A minibinder for an Hpt domain-containing protein

The target was an Hpt domain-containing protein from Planctomycetota, of which the sequence used may represent a single domain.

Target sequence: MPVPPNTPGPQSQQSPIVSEFASDPDMAELVALFVQEMPARLASLKASWQSQELSEVQRLAHQIKGASGGYGFSQVGSAAAALEKSLIALSEGSSRSSTDELRSKFDELISLCQRVRT

The site was mostly helical. On the target, Met27, Leu30, Leu33, Phe34 and Tyr71 formed a largely nonpolar patch beside the small Gly66, Ala67 and Gly70. The charged residues around it were Asp24, Asp26, Glu29, Glu37 and Arg41.

Starting binder: SRRERRRRALDELEREMRRFRARGGSPDDESALVRIIRLARRLAREFKVSDLREYLSEYARPFARAWSRGSPDEGLEPFLDELERRVRRFRRRV

This is the structural model for those sequences.
């Protein structure tokens, strides 16, 4: 399932997503580091998706799901979980989800990740 | 009391470090590492342990980058060992 490089997600959202821990002085630097490093995570996700390496996309989604809550970005974590769940179901042969469904979840995760702010 | 808050903070941090090591100490457990760093930063701030605060500022950024890029973190074990040493030193001063 190749992903065109410039295809926008199903819904383009411009509002920033701020951490649940934004006011915690012990979390501010960690949240900033998470936001600063998000482009590297996105680059890995996009590269794996373009190469149709769905097991790698699944692994990266699992990592984002597991990390996002710790930094206070539960919405990102939920989108990563939804993508991971669909990929697990596909790999087990228990779903015939369309390419459109998988792409929609991938695009949603990418869109949310692009909106995280300090 | 301040002494009681300090003791609870130290106990909580050391407990989290022990739990992390007991589960294998993998850099892939990023939320656990974030909790450890947060508790250590809180300890350093609330009880004015400036050498610990400075140490944590030097090391938190490299770990975030390593986690984001999927690279093994060769510095994780030395970081945890040094953090434990600094926490023990602070506890002895109280």
């Amino acid at each position: 399932m190749p992903v065109p490089p410039n295809t926008p997600g199903p819904q383009s959202q411009q509002s920033p997503i701020v951490s649940e821990f934004a006011s915690d002085p012990d979390m501010a630097e960690l949240v900033a580091l998470f936001v600063q490093e998000m482009p590297a995570r996105l680059a890995s996700l996009k590269a794996s998706w373009q190469s149709q390496e769905l097991s790698e996309v699944q692994r990266l989604a699992h990592q984002i799901k597991g990390a996002s809550g710790g930094y206070g970005f539960s919405q990102v974590g939920s989108a990563a979980a939804a993508l991971e769940k669909s990929l697990i179901a596909l790999s087990e042969g228990s779903s015939r989800s369309s390419t459109d469904e998988l792409r929609s979840k991938f695009d949603e995760l990418i869109s949310l990740c692009q909106r995280v702010r300090t | 009391s301040r002494r009681e808050r300090r003791r609870r903070a130290l106990d909580e941090l050391e407990r989290e470090m022990r739990r992390f090591r007991a589960r294998g100490g993998s850099p892939d457990d990023e939320s656990a590492l974030v909790r450890i760093i947060r508790l250590a930063r809180r300890l350093a701030r609330e009880f004015k342990v400036s050498d610990l605060r400075e140490y944590l500022s030097e090391y938190a950024r490299p770990f975030a980058r390593a986690w984001s890029r999927g690279s093994p973190d060769e510095g994780l074990e030395p970081f945890l060992d040094e953090l434990e040493r600094r926490v023990r030193r602070f506890r002895r001063r109280v």

This 94-residue minibinder met the site with its second and third helices. The structures and outcomes described here were all computed, and no binding was measured. Each round changed only the binder, and was built on and compared with the best design so far.

1. Ala64, which rested against target Leu33 from the third helix, was changed to Ser. The change was predicted to be advantageous and was kept. Ser64 still touched Leu33, while binder Arg42 eased away from target Asp26. The added hydroxyl may have offered a polar contact, although no new bond appeared at this stage.

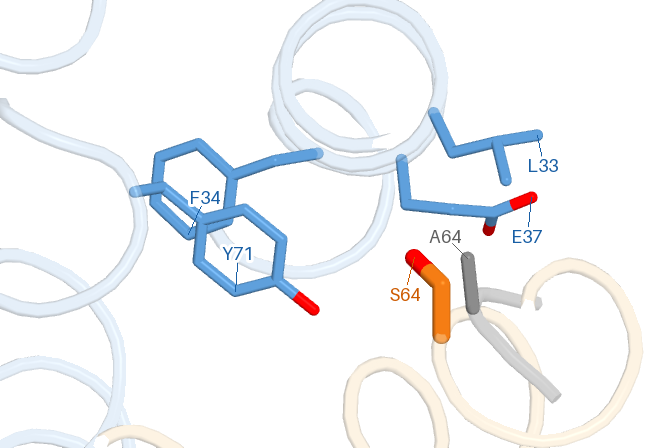
Ala64 to Ser near target Leu33 and Glu37, with the old side chain gray, the new one orange and target residues blue. The close-ups each come from a single predicted structure, whose polar contacts are dashed; the text follows the consensus of the predictions, so the two can differ.

2. Asp28 was changed to Leu and Glu30 to Asp. Asp28 had no lasting contact, whereas Glu30 formed a salt bridge with target Arg41, lay against target Ala67 and Tyr71, and hydrogen-bonded to that tyrosine. The pair was predicted to be severely damaging and was discarded. The binder could not be placed reliably, perhaps because Asp was too short to reach the same partners, although neither change was tested alone.

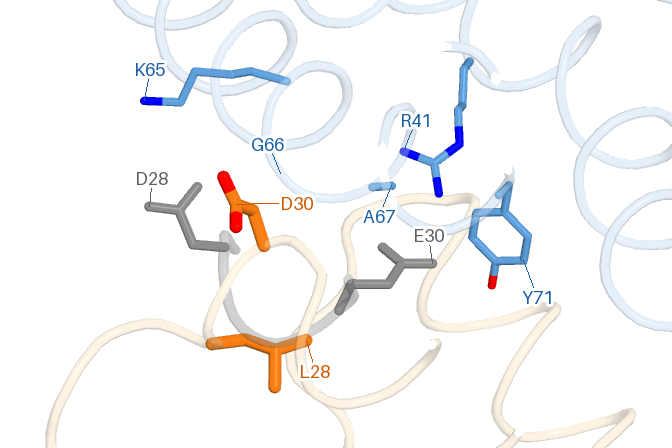
Glu30 to Asp and Asp28 to Leu, overlaid on the earlier design's pose, near target Arg41, Lys65 and Tyr71.

3. Val34, a second-helix residue touching target Met27 and Tyr71, was changed to Leu. This variant was predicted to bind worse, so Val stayed. Leu34 kept Tyr71 but traded Met27 for target Gly70, suggesting that the larger side chain sat less comfortably in this space.

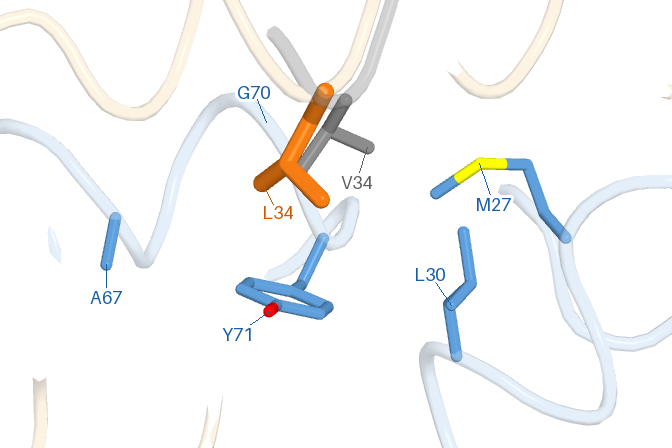
Val34 to Leu among target Met27, Gly70 and Tyr71.

4. Glu30 to Ile was combined with Arg42 to Glu. Glu30 had engaged target Arg41, Ala67 and Tyr71, while Arg42 only grazed target Asp26. Far worse binding was predicted, and both changes were dropped. No dependable arrangement of the complex emerged. Removing the salt bridge and placing an acid near Asp26 were both plausible causes.

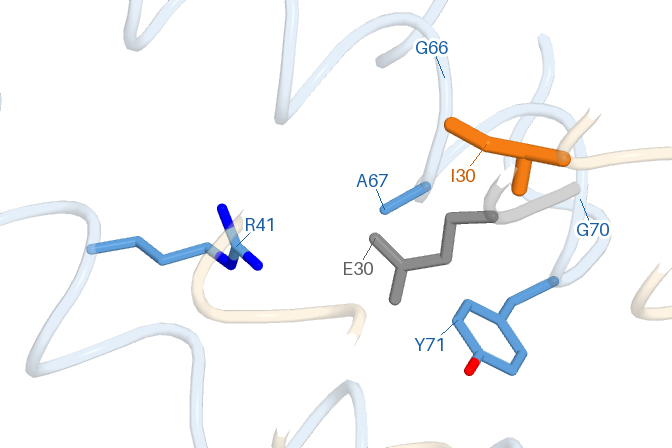
Glu30 to Ile near target Arg41, Ala67 and Tyr71.

5. Ser31 was changed to Ala, binder Arg41 to Phe and Asp81 to Ala. Ser31 had hydrogen-bonded to the backbone of target Gly66 and Gly70, the arginine had touched target Asp26 and paired with target Glu29, and Asp81 had no steady partner. The set was predicted to bind better and was carried forward. Phe41 lay against Asp26 and Glu29, Ala31 skimmed Gly66, and Ala81 stayed uninvolved. Binder Arg38 and Arg42 also settled against Asp26. Closer packing there may have outweighed the lost polar bonds, but no single change could be credited.

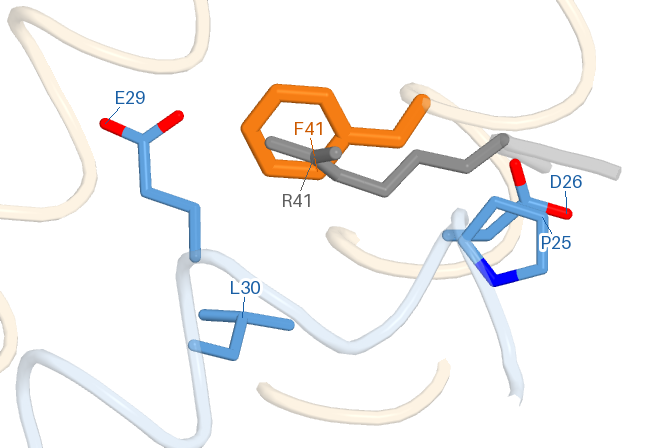
Binder Arg41 to Phe beside target Asp26, Glu29 and Leu30.

6. In the third helix, Ala60 was changed to Pro and Arg69 to Phe. Ala60 had brushed target Leu30 and Leu33, and Arg69 had no persistent contact in this design. The combination was predicted to be highly damaging and was rejected. The binder's position became uncertain, possibly because proline, which cannot donate a backbone hydrogen bond, disturbed the helix. Phe69 may also have contributed.

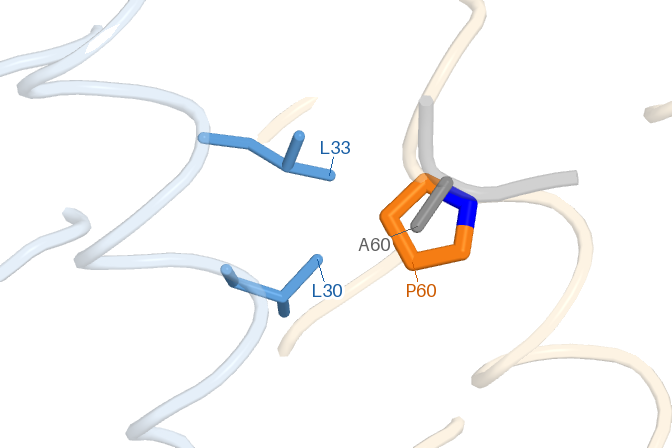
Ala60 to Pro opposite target Leu30 and Leu33.

7. Glu30, the partner of target Arg41, Ala67 and Tyr71, was changed to Ala. The variant was predicted to bind far worse, and Glu was retained. Ala30 reached only target Gly66, and binder Val34 slid from target Met27 to target Gly70. This lone change suggested that the glutamate's salt bridge and hydrogen bond held the second helix in place.

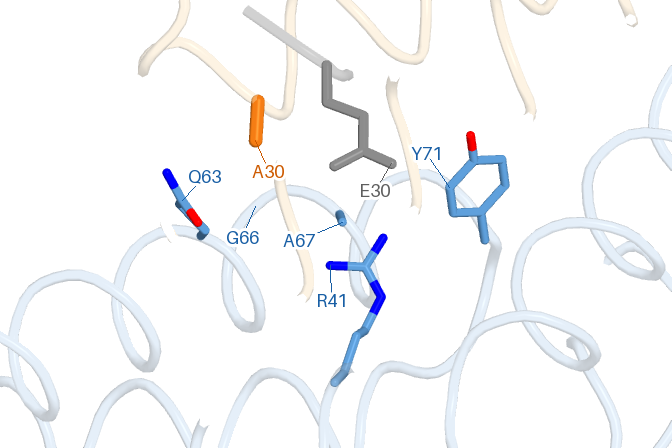
Glu30 to Ala near target Arg41, Gly66 and Tyr71.

8. Val34, still against target Met27 and Tyr71, was changed to Ile. The extra carbon was predicted to be very damaging and was not kept. Ile34 touched target Gly70 and Tyr71, while binder Glu30 lost its hold on target Ala67 and Tyr71. As with Leu, added bulk seemed to fit poorly, here at a neighbour's expense.

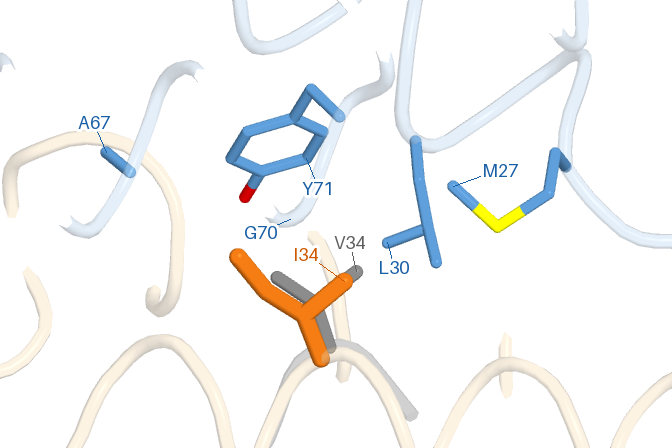
Val34 to Ile among target Met27, Ala67, Gly70 and Tyr71.

9. This round combined Phe41 to Met, Arg42 to Leu and Phe63 to Leu. Phe41 had covered target Asp26 and Glu29, Arg42 had formed a salt bridge with Asp26, and Phe63 had lightly touched target Tyr71. Much worse binding was predicted, and the set was dropped. Met41 only grazed the target, Leu42 met Asp26 without a complementary charge, and Leu63 had no steady contact. Binder Glu30 also lost Tyr71, so the cost probably had several sources.

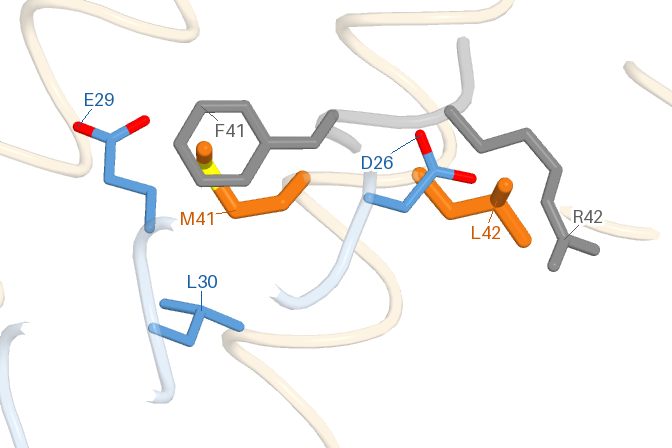
Phe41 to Met and Arg42 to Leu beside target Asp26, Glu29 and Leu30.

10. Glu30 was changed to Asn, Ile37 to Val and Arg42 to Phe. Their main target partners had been Arg41 and Tyr71 for the first, Leu30 for the second and Asp26 for the third. Together they were predicted to be strongly damaging, and none was kept. Asn30 retained only target Ala67, Val37 scarcely reached Leu30, and Phe42 lost its partner. The disappearance of several salt bridges, including that from binder Arg38 to target Asp24, was a likely reason.

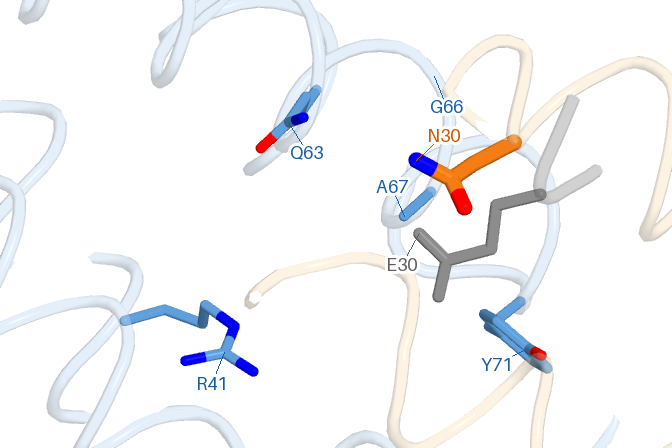
Glu30 to Asn near target Arg41, Ala67 and Tyr71.

11. Ser68, which touched and hydrogen-bonded to target Glu37, was changed to Ala. Predicted to bind better, this variant became the best design so far. Ala68 stayed against Glu37 without the hydrogen bond. The contacts did not explain the gain, though alanine's greater preference for helices may have steadied the third helix.

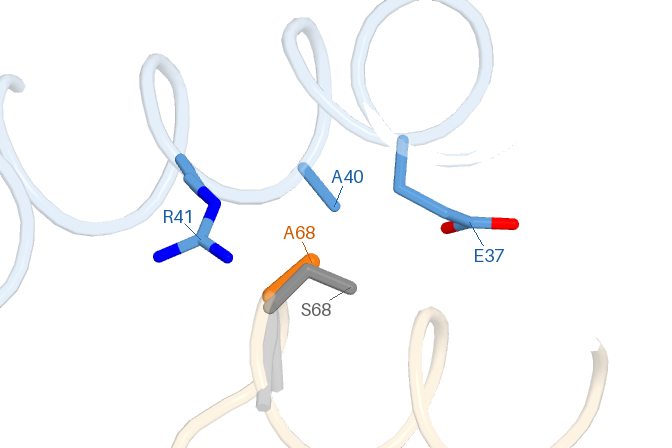
Ser68 to Ala facing target Glu37, Ala40 and Arg41.

12. Arg42, lying against target Asp26, was changed to Lys, and Arg69, now in a salt bridge with target Glu37, to Ile. The pair was predicted to bind much worse, so both arginines remained. Lys42 made only glancing contact and Ile69 none that lasted. A new salt bridge from binder Arg53 to Asp26 apparently could not offset these losses.

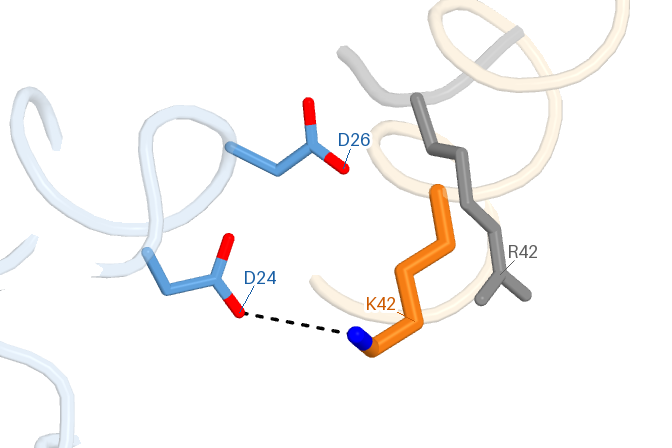
Arg42 to Lys beside target Asp24 and Asp26.

13. Phe41, by now resting on target Asp26 and Leu30, was changed to Leu. This was predicted to be severely damaging, and Phe stayed. Leu41 touched the same residues, but binder Arg45 came away from target Pro25. The broad aromatic ring probably covered this surface better than a smaller, branched side chain.

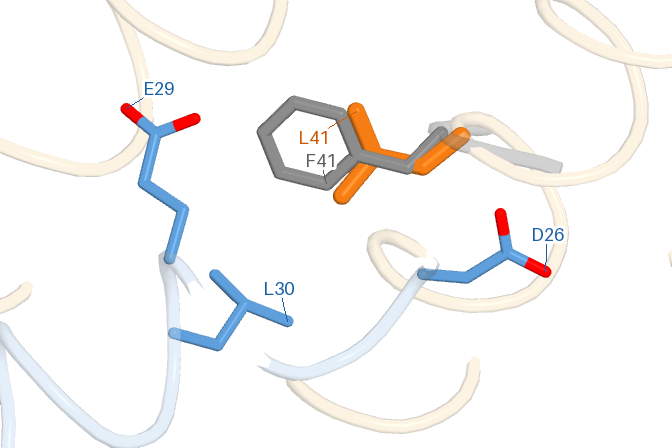
Phe41 to Leu beside target Asp26, Glu29 and Leu30.

14. Glu30 was changed to Arg, Arg42 to Lys and Arg45 to His. Glu30 had bonded to target Arg41 and Tyr71, both arginines had met target Asp26, and Arg45 had also touched target Pro25. The variant was predicted to bind far worse and was set aside. It had no well-defined placement on the target. Repulsion between Arg30 and target Arg41 was one likely factor.

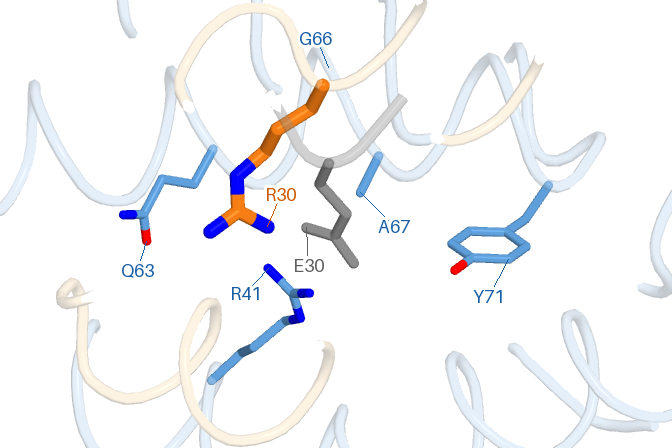
Glu30 to Arg near target Arg41, Ala67 and Tyr71.

15. Binder Gly70, a loop residue with no steady target contact, was changed to Gln. The change was predicted to be very damaging and was rejected. Gln70 found no partner either, yet binder Glu30 lost target Tyr71 and binder Val34 left target Met27. Glycine permits unusual backbone angles, so replacing it may have altered how the helices were presented.

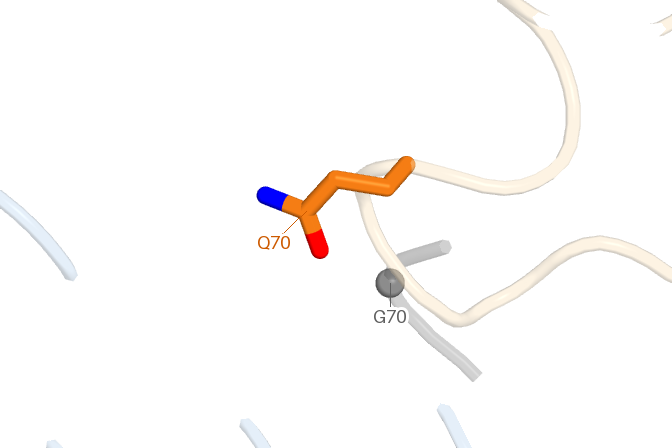
Binder Gly70 to Gln, with the old binder overlaid on the new pose and no target residue near enough to draw.

16. Glu30, still bonded to target Arg41 and Tyr71, was changed to Lys. Far worse binding was predicted, and Glu again remained. Lys30 merely brushed target Gly66, and binder Ser64 and Ala68 lost contacts too. A positive side chain presumably could not replace a carboxylate beside the target's arginine.

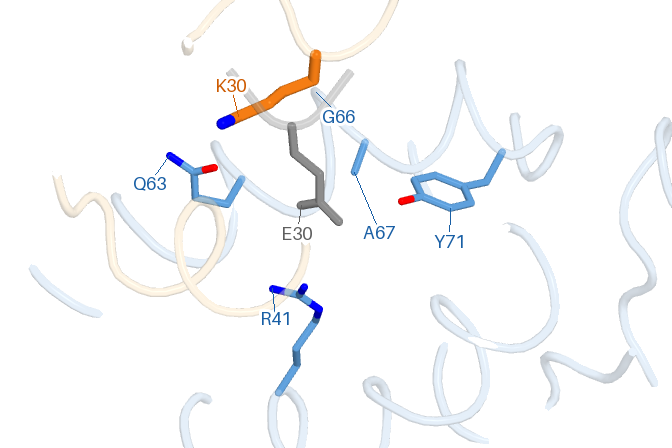
Glu30 to Lys near target Arg41, Gly66 and Tyr71.

17. Ser57 was changed to Thr, Ser64 to Thr and Arg69 to Lys. The serines had hydrogen-bonded to target Glu29 and the backbone of target Leu33, respectively, and Arg69 had paired with target Glu37. The set was predicted to be damaging and was not adopted. All of those bonds disappeared, although Thr64 still touched Leu33. Similar chemistry apparently did not preserve the geometry they needed.

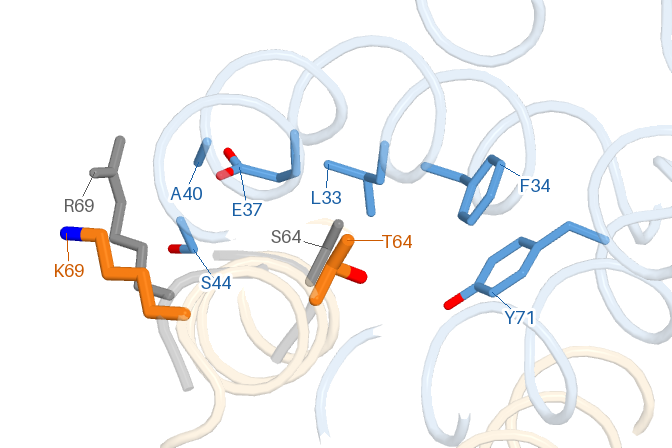
Ser64 to Thr and Arg69 to Lys facing target Leu33, Glu37 and Ser44.

18. Ile37 was changed to Phe and Arg38 to Gly. Ile37 had touched target Leu30, while Arg38 had paired with target Asp24 and lain along target Asp26 and Met27. The pair was predicted to be advantageous and was kept. Phe37 stayed on Leu30, Gly38 hardly met the target, and binder Val34 lost Met27. Glycine may have made room for the larger ring, but the contacts alone did not account for the gain.

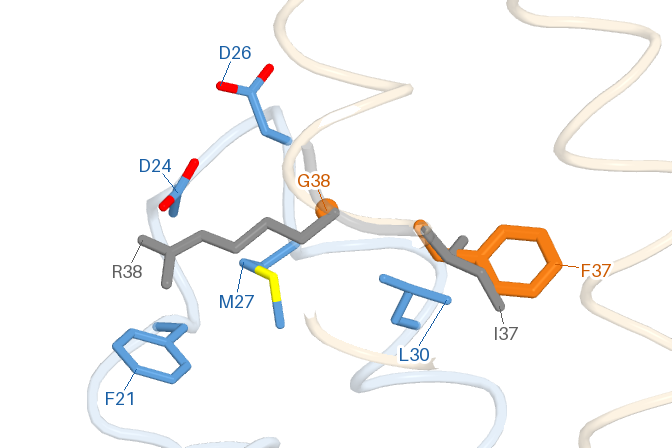
Ile37 to Phe and Arg38 to Gly near target Asp24, Met27 and Leu30.

19. Arg5, which had no regular target contact, was changed to Glu, and Trp67, which skimmed target Arg41 and Tyr71, to Met. The changes were predicted to be tolerated, with essentially no difference, and were not carried forward. Glu5 remained uninvolved and Met67 just reached target Arg41, suggesting that neither position bore much of the interface.

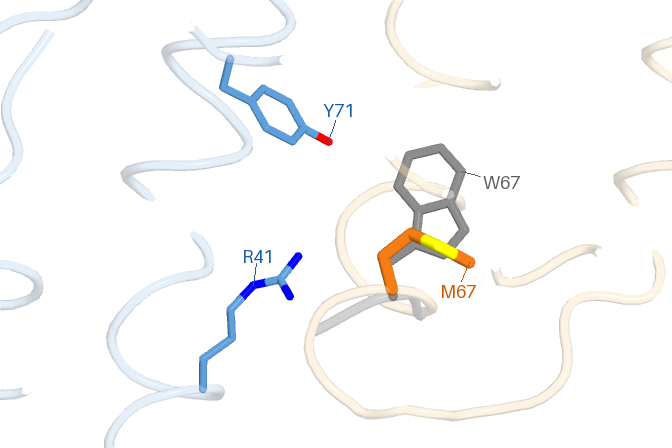
Trp67 to Met near target Arg41 and Tyr71.

The best design overall came from round 18 and was predicted to bind far better than the start, with a confidently modelled interface. It carried Ser31 to Ala, Ile37 to Phe, Arg38 to Gly, Arg41 to Phe, Ala64 to Ser, Ser68 to Ala and Asp81 to Ala.

Final binder: SRRERRRRALDELEREMRRFRARGGSPDDEAALVRIFGLAFRLAREFKVSDLREYLSEYARPFSRAWARGSPDEGLEPFLAELERRVRRFRRRV

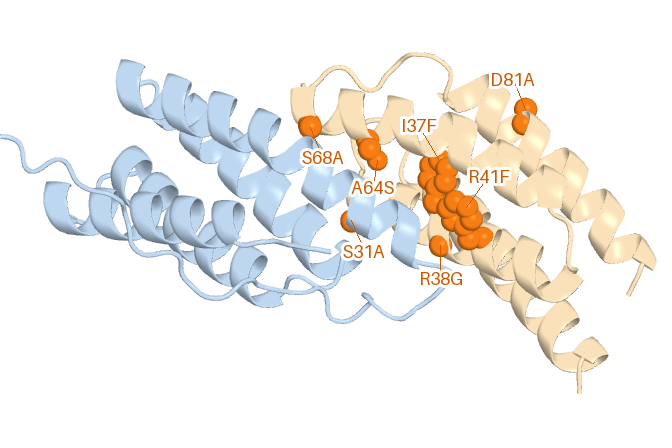
The whole final complex, with the target pale blue, the binder pale orange and side chains that differ from the start as orange spheres.

On the binder's second helix, the predictions favored glutamate at position 30 to join target Arg41 and Tyr71, a compact valine at 34 against that tyrosine, and an aromatic ring at 41 over target Asp26 and Leu30. Phe37, on the same leucine, was favored in company with Gly38. Arginines at 42 and 45 appeared to suit target Asp26, although they were replaced only alongside other changes.

On the third helix, the predictions favored serine at 64 against target Leu33 and alanine at 68 against target Glu37. With less direct support, they favored retaining Ser57 for target Glu29 and Arg69 for target Glu37. They argued against replacing binder Glu30, enlarging Val34, removing the ring of Phe41 or substituting glutamine for the binder's loop Gly70, and, more tentatively, against proline within a helix that meets the target.